# Designing a minibinder for a zinc-dependent protease

A surface that mixes carboxylates with exposed hydrophobic groups poses a chemical problem: a binder must cover the nonpolar patches without stripping water from charges it cannot pair. The Zn-dependent protease from *Propylenella binzhouense* presents such a surface, and the starting binder meets it with 64 residues folded into a strand and three helices.

Target sequence: MSHASGRRPGLPPYRLPSIEDFERMAAAAYGRLPPEFRALTGEIEIRVAELPDRDALEDLGLDDPLDLMGLFEGVGLAHGSSTPFTGAMPNRIWLYRRPILAYWEEHDERIEAIIEHVLIHEIGHHFGLSDDDMEEIEEEAD

Starting binder: QRKRLGYSRSQYSGETMEEQILKVLRGLKFVLQNSPEARERYEEIAKKNPDADKAFRLVEKLSQ

In silico complex, binder last:
């Protein structure tokens, strides 16, 4: 998949996954999540874009758009029940194609695994977790 | 209030899907212990969905 040759720097390979391929991979990754985990997720919209917008980068204190691989927008699950209809904006996860591809080209990982990691993290935000909440669990080992 | 929270490339750790899911569920347990409002809303979700109820019970039992 990734190519180690330095002879073609800057040339886009035609075989890179498209937006539509990312949409399929995201749906497949979501479908592989345990059913109980998906049940907690509830209603969430999963979207793919080429790059994060400037507002998202500013909100997160990031300078390089290639650094942001995913984004959660919303109030989270605590507020997402039952208001059907009009005017309600969904809880939404964005996957960013170019940042993910850039990471994939630099690392020996499967692109499906990268998408899966991003998706699960953004579901954590949908659950109401901060990055610190998720990191604090990992620090317990000391 | 709508928020924006993200996943930067520096946060990628190489953990398995199962490890990452467990980390998220442990984090959820922490949030539920510290926010009565969040707990109440998750209990409402559990009433409507048996799979969510099962998952909520598993979250409550995570720390050993």
């Amino acid at each position: 998949m990734s190519h180690a040759s330095g002879r073609r720097p800057g040339l886009p390979p035609y075989r890179l996954p498209s937006i539509e391929d990312f949409e399929r991979m995201a749906a497949a990754a979501y479908g592989r999540l345990p059913p109980e985990f998906r049940a907690l997720t509830g209603e969430i919209e999963i979207r793919v874009a080429e790059l994060p917008d400037r507002d998202a980068l500013e909100d997160l204190g990031l300078d390089d758009p290639l650094d942001l691989m995913g984004l959660f927008e919303g109030v989270g699950l605590a507020h997402g029940s039952s208001t059907p209809f009009t005017g309600a904006m969904p809880n939404r996860i964005w996957l960013y194609r170019r940042p993910i591809l850039a990471y994939w080209e630099e690392h020996d990982e499967r692109i499906e695994a990268i998408i899966e990691h991003v998706l699960i993290h953004e579901i954590g935000h949908h659950f109401g977790l901060s990055d610190d909440d998720m990191e604090e669990i990992e620090e317990e080992a000391d | 209030q709508r928020k924006r929270l993200g996943y930067s490339r520096s946060q990628y750790s190489g953990e398995t899907m199962e490890e990452q899911i467990l980390k998220v569920l442990r984090g959820l347990k922490f949030v539920l212990q510290n926010s009565p409002e969040a707990r109440e809303r998750y209990e409402e979700i559990a009433k409507k969905n048996p799979d969510a109820d099962k998952a909520f019970r598993l979250v409550e039992k995570l720390s050993q």

Every structure here, like every verdict on whether binding rises, falls or holds, is computed rather than measured. Each design is compared with the baseline, the best design so far, and its mutations carry forward only if it improves on that baseline.

## The strand and its adjoining loop

Mutating binder Leu5 to Glu leaves predicted binding about the same. Either residue hydrogen-bonds backbone to backbone with target Phe72 and rests against target His125. Main-chain pairing is available to both, which probably explains the tolerance.

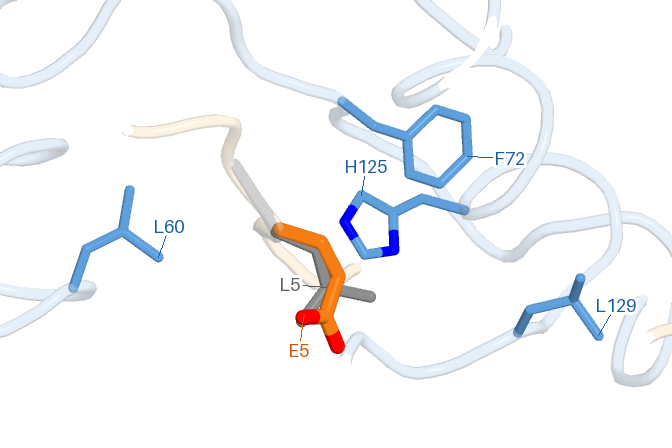
Leu5 to Glu, with the old side chain in gray, the new one in orange, and target residues including Phe72 and His125 in blue. Here and below, any dashes link polar atoms that lie close in one sampled model; only those that persist from model to model count as bonds in the text.

Changing binder Arg9 to Leu is disfavored by the calculation. Leucine keeps the backbone hydrogen bond to target Asp67 and the packing against target Met69 and Tyr103, but it cannot form arginine's salt bridge to target Glu106. A positive charge seems useful in this acidic neighborhood.

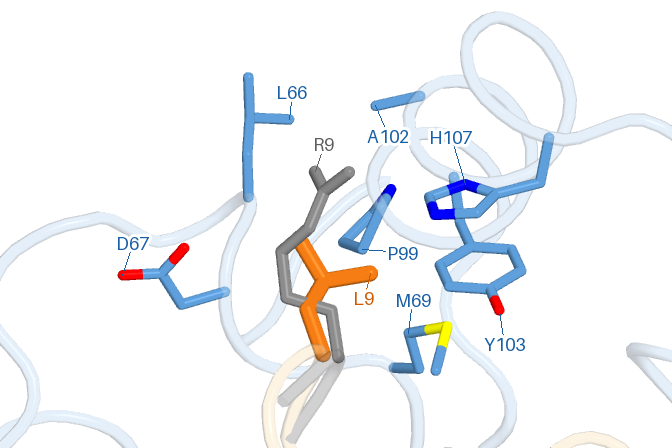
Arg9 to Leu beside target Asp67, Met69 and Tyr103.

## The first helix and the loop before it

With binder Met17 to Asp and Gln20 to Ile together, the modelled interface deteriorates. Methionine only grazes the target, whereas aspartate brings a negative charge close to target Glu116. Isoleucine still lies against target His117 and Ile120 but lacks glutamine's hydrogen bond to the His117 backbone. Charge repulsion is a plausible cause, although this design cannot separate the mutations.

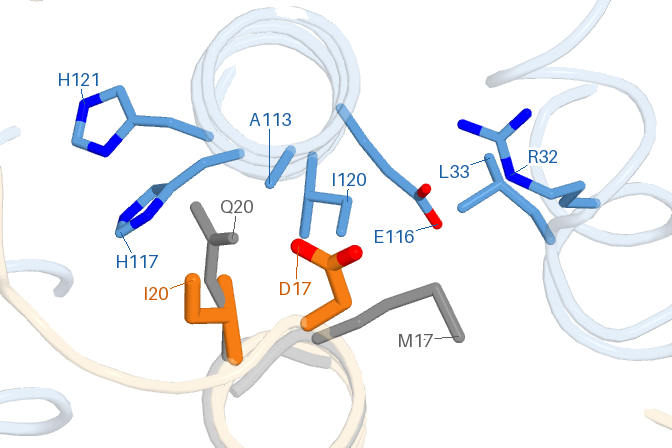
Met17 to Asp and Gln20 to Ile near target Glu116, His117 and Ile120.

Shortening binder Ile21 to Val has a neutral predicted effect. Valine reaches the same hydrophobic patch of target Pro34, Phe37 and Ile120, so the extra carbon appears dispensable. The baseline keeps isoleucine.

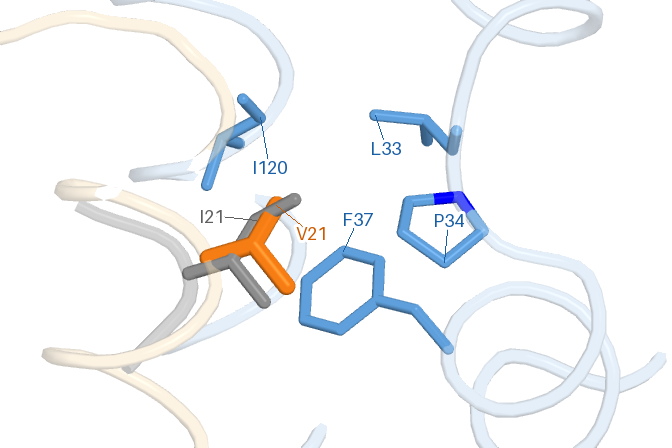
Ile21 to Val among target Pro34, Phe37 and Ile120.

A design combining Arg9 to Lys and Glu15 to Asp in the binder's loop matches the baseline in silico. Lysine preserves the packing and makes its salt bridge with target Asp67 in place of Glu106, suggesting that the charge matters more than its particular partner. Aspartate retains a backbone hydrogen bond to target His117 and no longer sits close to target Glu138, with no evident net benefit.

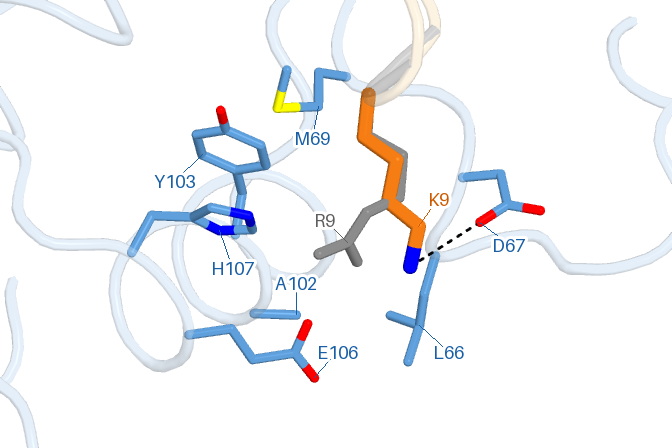
Arg9 to Lys with target Asp67, Tyr103 and Glu106.

For binder Arg26 to Asp, the predicted effect is negative. Both side chains touch target Ile137, so the contacts do not explain the result. One possibility is that an added carboxylate suits this acidic stretch of the target poorly.

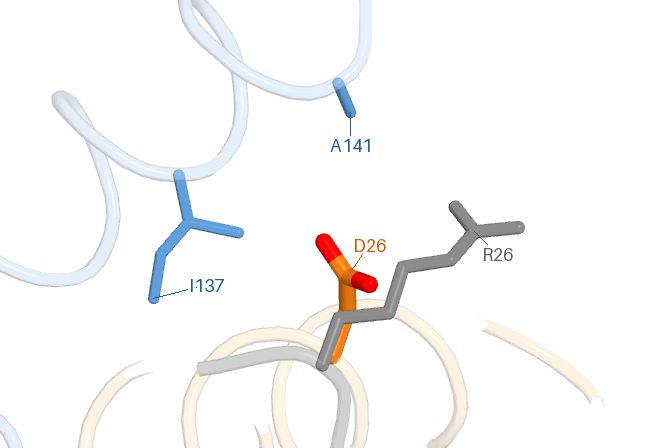
Arg26 to Asp next to target Ile137 and Ala141.

## The strand and the hydrophobic face of the first helix

The binder carrying Ser8 to Thr and Leu28 to Ile is predicted to bind worse. Threonine reaches target Leu62, where serine makes little contact, and isoleucine stays against target Phe127. No lost contact accounts for the decline. Both new side chains branch at the beta carbon and may restrict local geometry, but either mutation could be responsible.

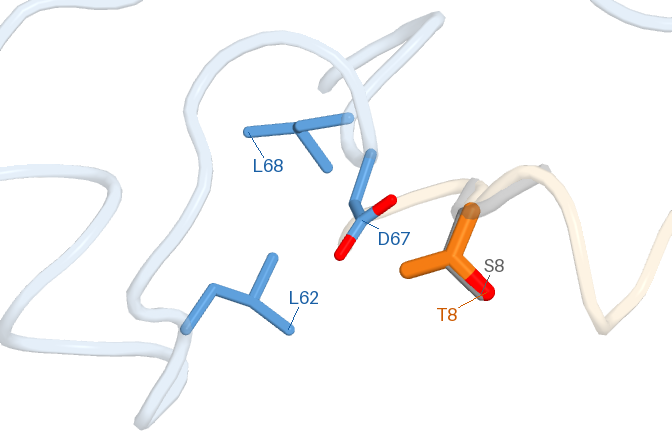
Ser8 to Thr near target Leu62, Asp67 and Leu68.

Binder Gly6 to Leu underperforms in silico. Glycine's backbone hydrogen bond to target His125 disappears, and leucine merely brushes target His121 and Asp131. Further along the strand, binder Arg2 loses its packing against target Gly74 and Met89 and its hydrogen bond to target Pro90. A bulky side chain here probably keeps the strand from seating.

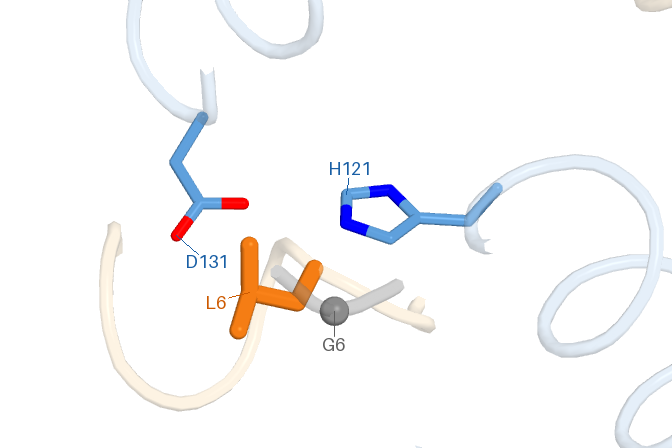
Gly6 to Leu near target His121 and Asp131, with the old binder superimposed on the new pose.

Pairing binder Arg4 to Ala with Ile21 to Glu is strongly disfavored by the calculation. The binder can no longer be placed reliably, so only the old contacts can be interpreted. Alanine cannot supply arginine's salt bridges to target Asp59 and Glu73, and glutamate would push a charge into the nonpolar patch around target Phe37. Either could be costly.

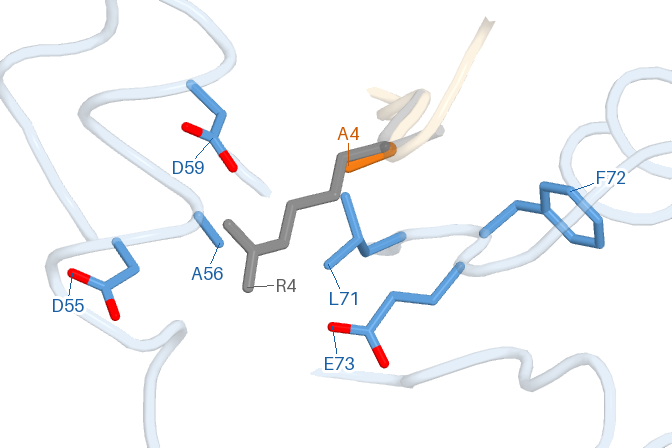
Arg4 to Ala with target Asp59, Leu71 and Glu73.

## The first and third helices and the strand's acidic partners

When binder Met17 to Arg is combined with Ala55 to Gly, the modelled interface improves, and this design becomes the baseline. Where methionine hardly engages, arginine forms a salt bridge with target Glu116 and a hydrogen bond to the backbone of target Arg32. Glycine gives up most of alanine's contact with target Glu36 and Leu40, while binder Asp51 gains contact with target Pro35. The new charge pair is an attractive explanation, but neither mutation is tested alone.

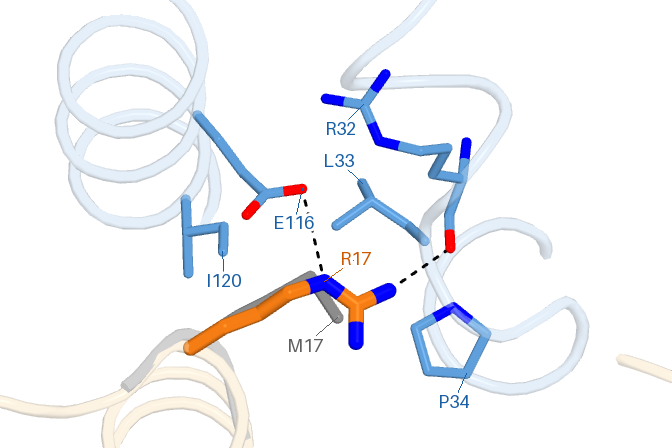
Met17 to Arg beside target Arg32 and Glu116.

On this baseline, binder Gln20 to Leu makes little predicted difference and is not kept. Leucine covers target His117 and Ile120 without glutamine's hydrogen bonds, while the backbone of binder Glu15 regains a bond to that histidine. Packing may therefore suffice here, which hints that the earlier decline with isoleucine had a cause other than lost hydrogen bonding.

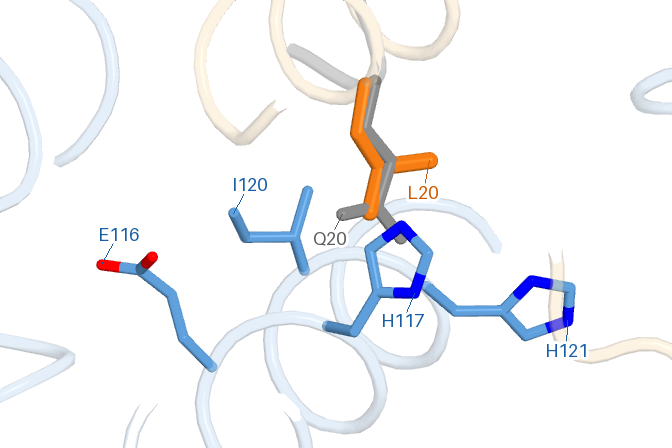
Gln20 to Leu against target His117 and Ile120.

The design with binder Arg4 to Lys and Ala52 to Asp is predicted to bind far worse. Lysine keeps the salt bridge to target Asp59 but loses the one to Glu73, along with packing against target Asp55, Ala56 and Leu71. Aspartate, like alanine, touches target Ala39, now placing a charge against a methyl group, and binder Asp51 loses contact with target Pro35. The penalty may reflect the missing guanidinium group, the added carboxylate, or both.

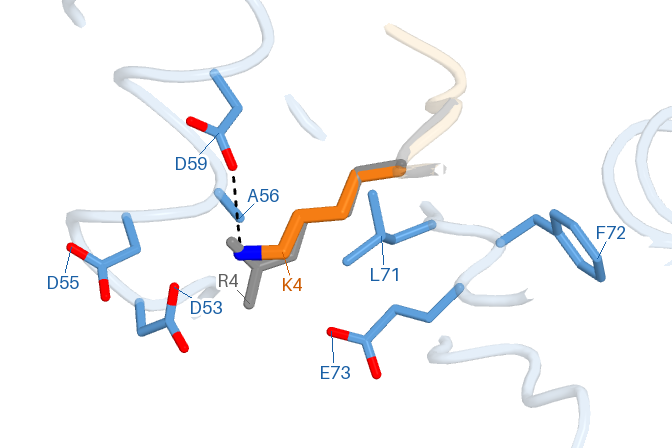
Arg4 to Lys among target Asp55, Asp59, Leu71 and Glu73.

## Aromatic contacts and their surroundings

Binder Tyr12 to Phe performs on a par with the baseline in silico, so tyrosine stays. The ring still sits among target Met69, Tyr103, Ile114 and His117. Removing the hydroxyl eliminates a hydrogen bond to target Glu109, which apparently contributes little on balance.

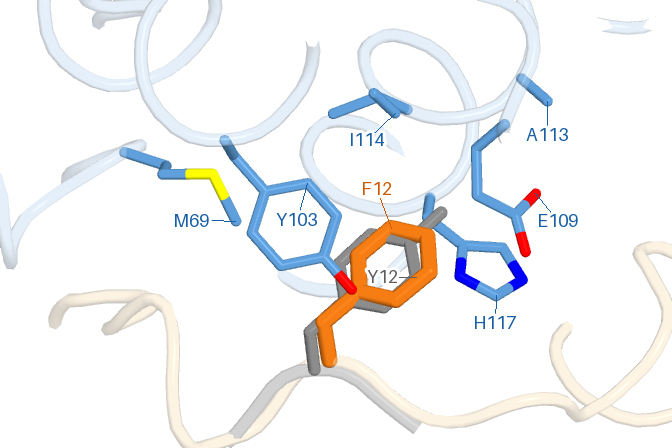
Tyr12 to Phe among target Met69, Tyr103, Glu109 and His117.

The calculation is indifferent to binder Leu25 to Tyr. Tyrosine maintains leucine's contact with target Phe37 and adds a hydrogen bond to target Glu36. Packing is both gained and lost elsewhere, and these changes may cancel.

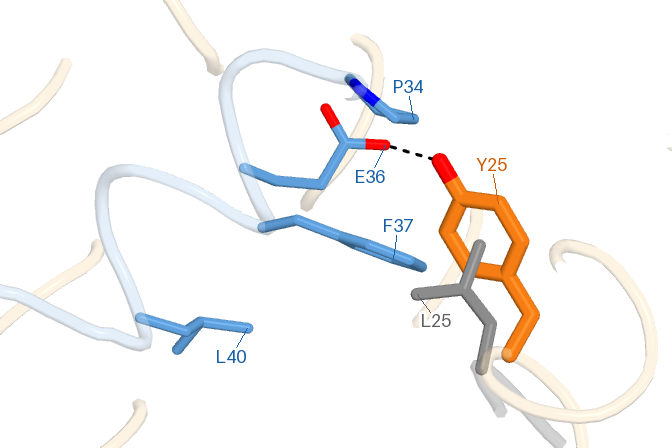
Leu25 to Tyr near target Glu36 and Phe37.

For binder Ser8 to Lys together with Tyr12 to Phe, the predicted effect is positive, and both mutations enter the baseline. Lysine lies against target Leu62, which serine does not reach, while phenylalanine preserves the ring contacts. Because Tyr12 to Phe alone is neutral on the same baseline, the gain probably depends on lysine, by itself or in concert with phenylalanine. Threonine also reaches Leu62 in a disfavored design, so lysine's length or its charge near acidic target residues may matter beyond that contact.

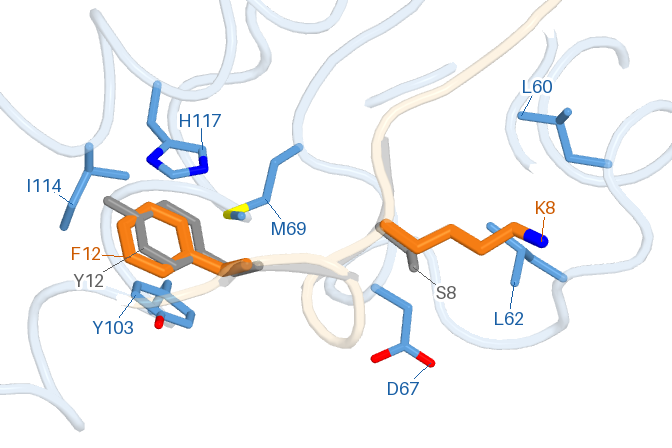
Ser8 to Lys and Tyr12 to Phe with target Leu62, Asp67, Tyr103 and His117.

Binder Tyr42 to Leu, in the second helix, outperforms the baseline in silico and is kept. Tyrosine touches target Leu40 and Leu77, whereas leucine retains only Leu40; elsewhere, binder Arg9 gains contact with target Leu66. The contacts offer no clear explanation, though a smaller aliphatic side chain may let the helix settle more comfortably.

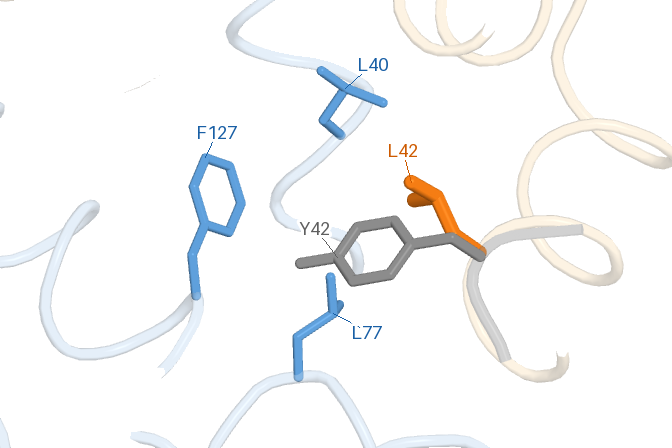
Tyr42 to Leu near target Leu40, Leu77 and Phe127.

## The assembled interface

The best design overall carries Ser8 to Lys, Tyr12 to Phe, Met17 to Arg, Tyr42 to Leu and Ala55 to Gly. It is predicted to bind far better than the starting binder, and its interface is modelled with confidence.

Final binder: QRKRLGYKRSQFSGETREEQILKVLRGLKFVLQNSPEARERLEEIAKKNPDADKGFRLVEKLSQ

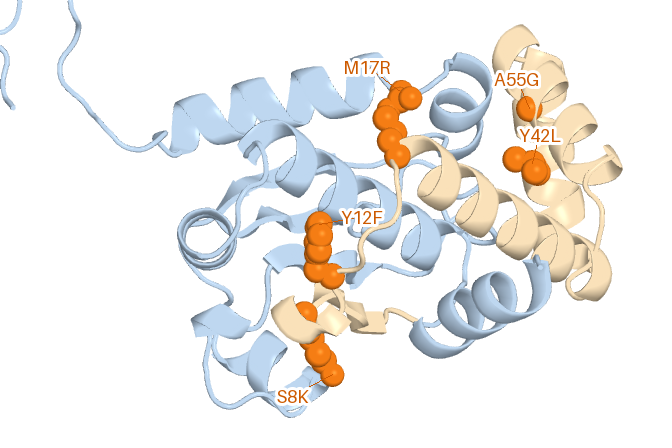
The final complex, with the target in pale blue, the binder in pale orange, and side chains that differ from the start as orange spheres.

## What this target wants from a binder

The predictions favor a strand whose backbone, at binder positions 3, 5 and 7, pairs with the target segment from Met69 to Gly74, with glycine at position 6. They also favor positive side chains facing the target's carboxylates: binder Arg4 at Asp59 and Glu73, Arg or Lys at position 9 near Glu106 or Asp67, and Arg17 at Glu116. Lysine appears useful at binder position 8. The evidence for positions 4 and 17 comes only from paired mutations.

Nonpolar packing completes the modelled interface. Binder position 12 accepts Phe or Tyr against target Tyr103 and His117, and position 21 accepts Ile or Val against target Phe37 and Ile120. Binder Val24 and Leu28 cover target Phe127, and position 42 prefers leucine to tyrosine beside target Leu40. Binder positions 5, 20 and 25 allow some variation.

The calculations caution against bulk at binder position 6, loss of charge at 9, and aspartate at 26. Less certainly, they discourage replacing binder Arg4 or placing acids at positions 17, 21 and 52, where they would face a like charge or a nonpolar surface.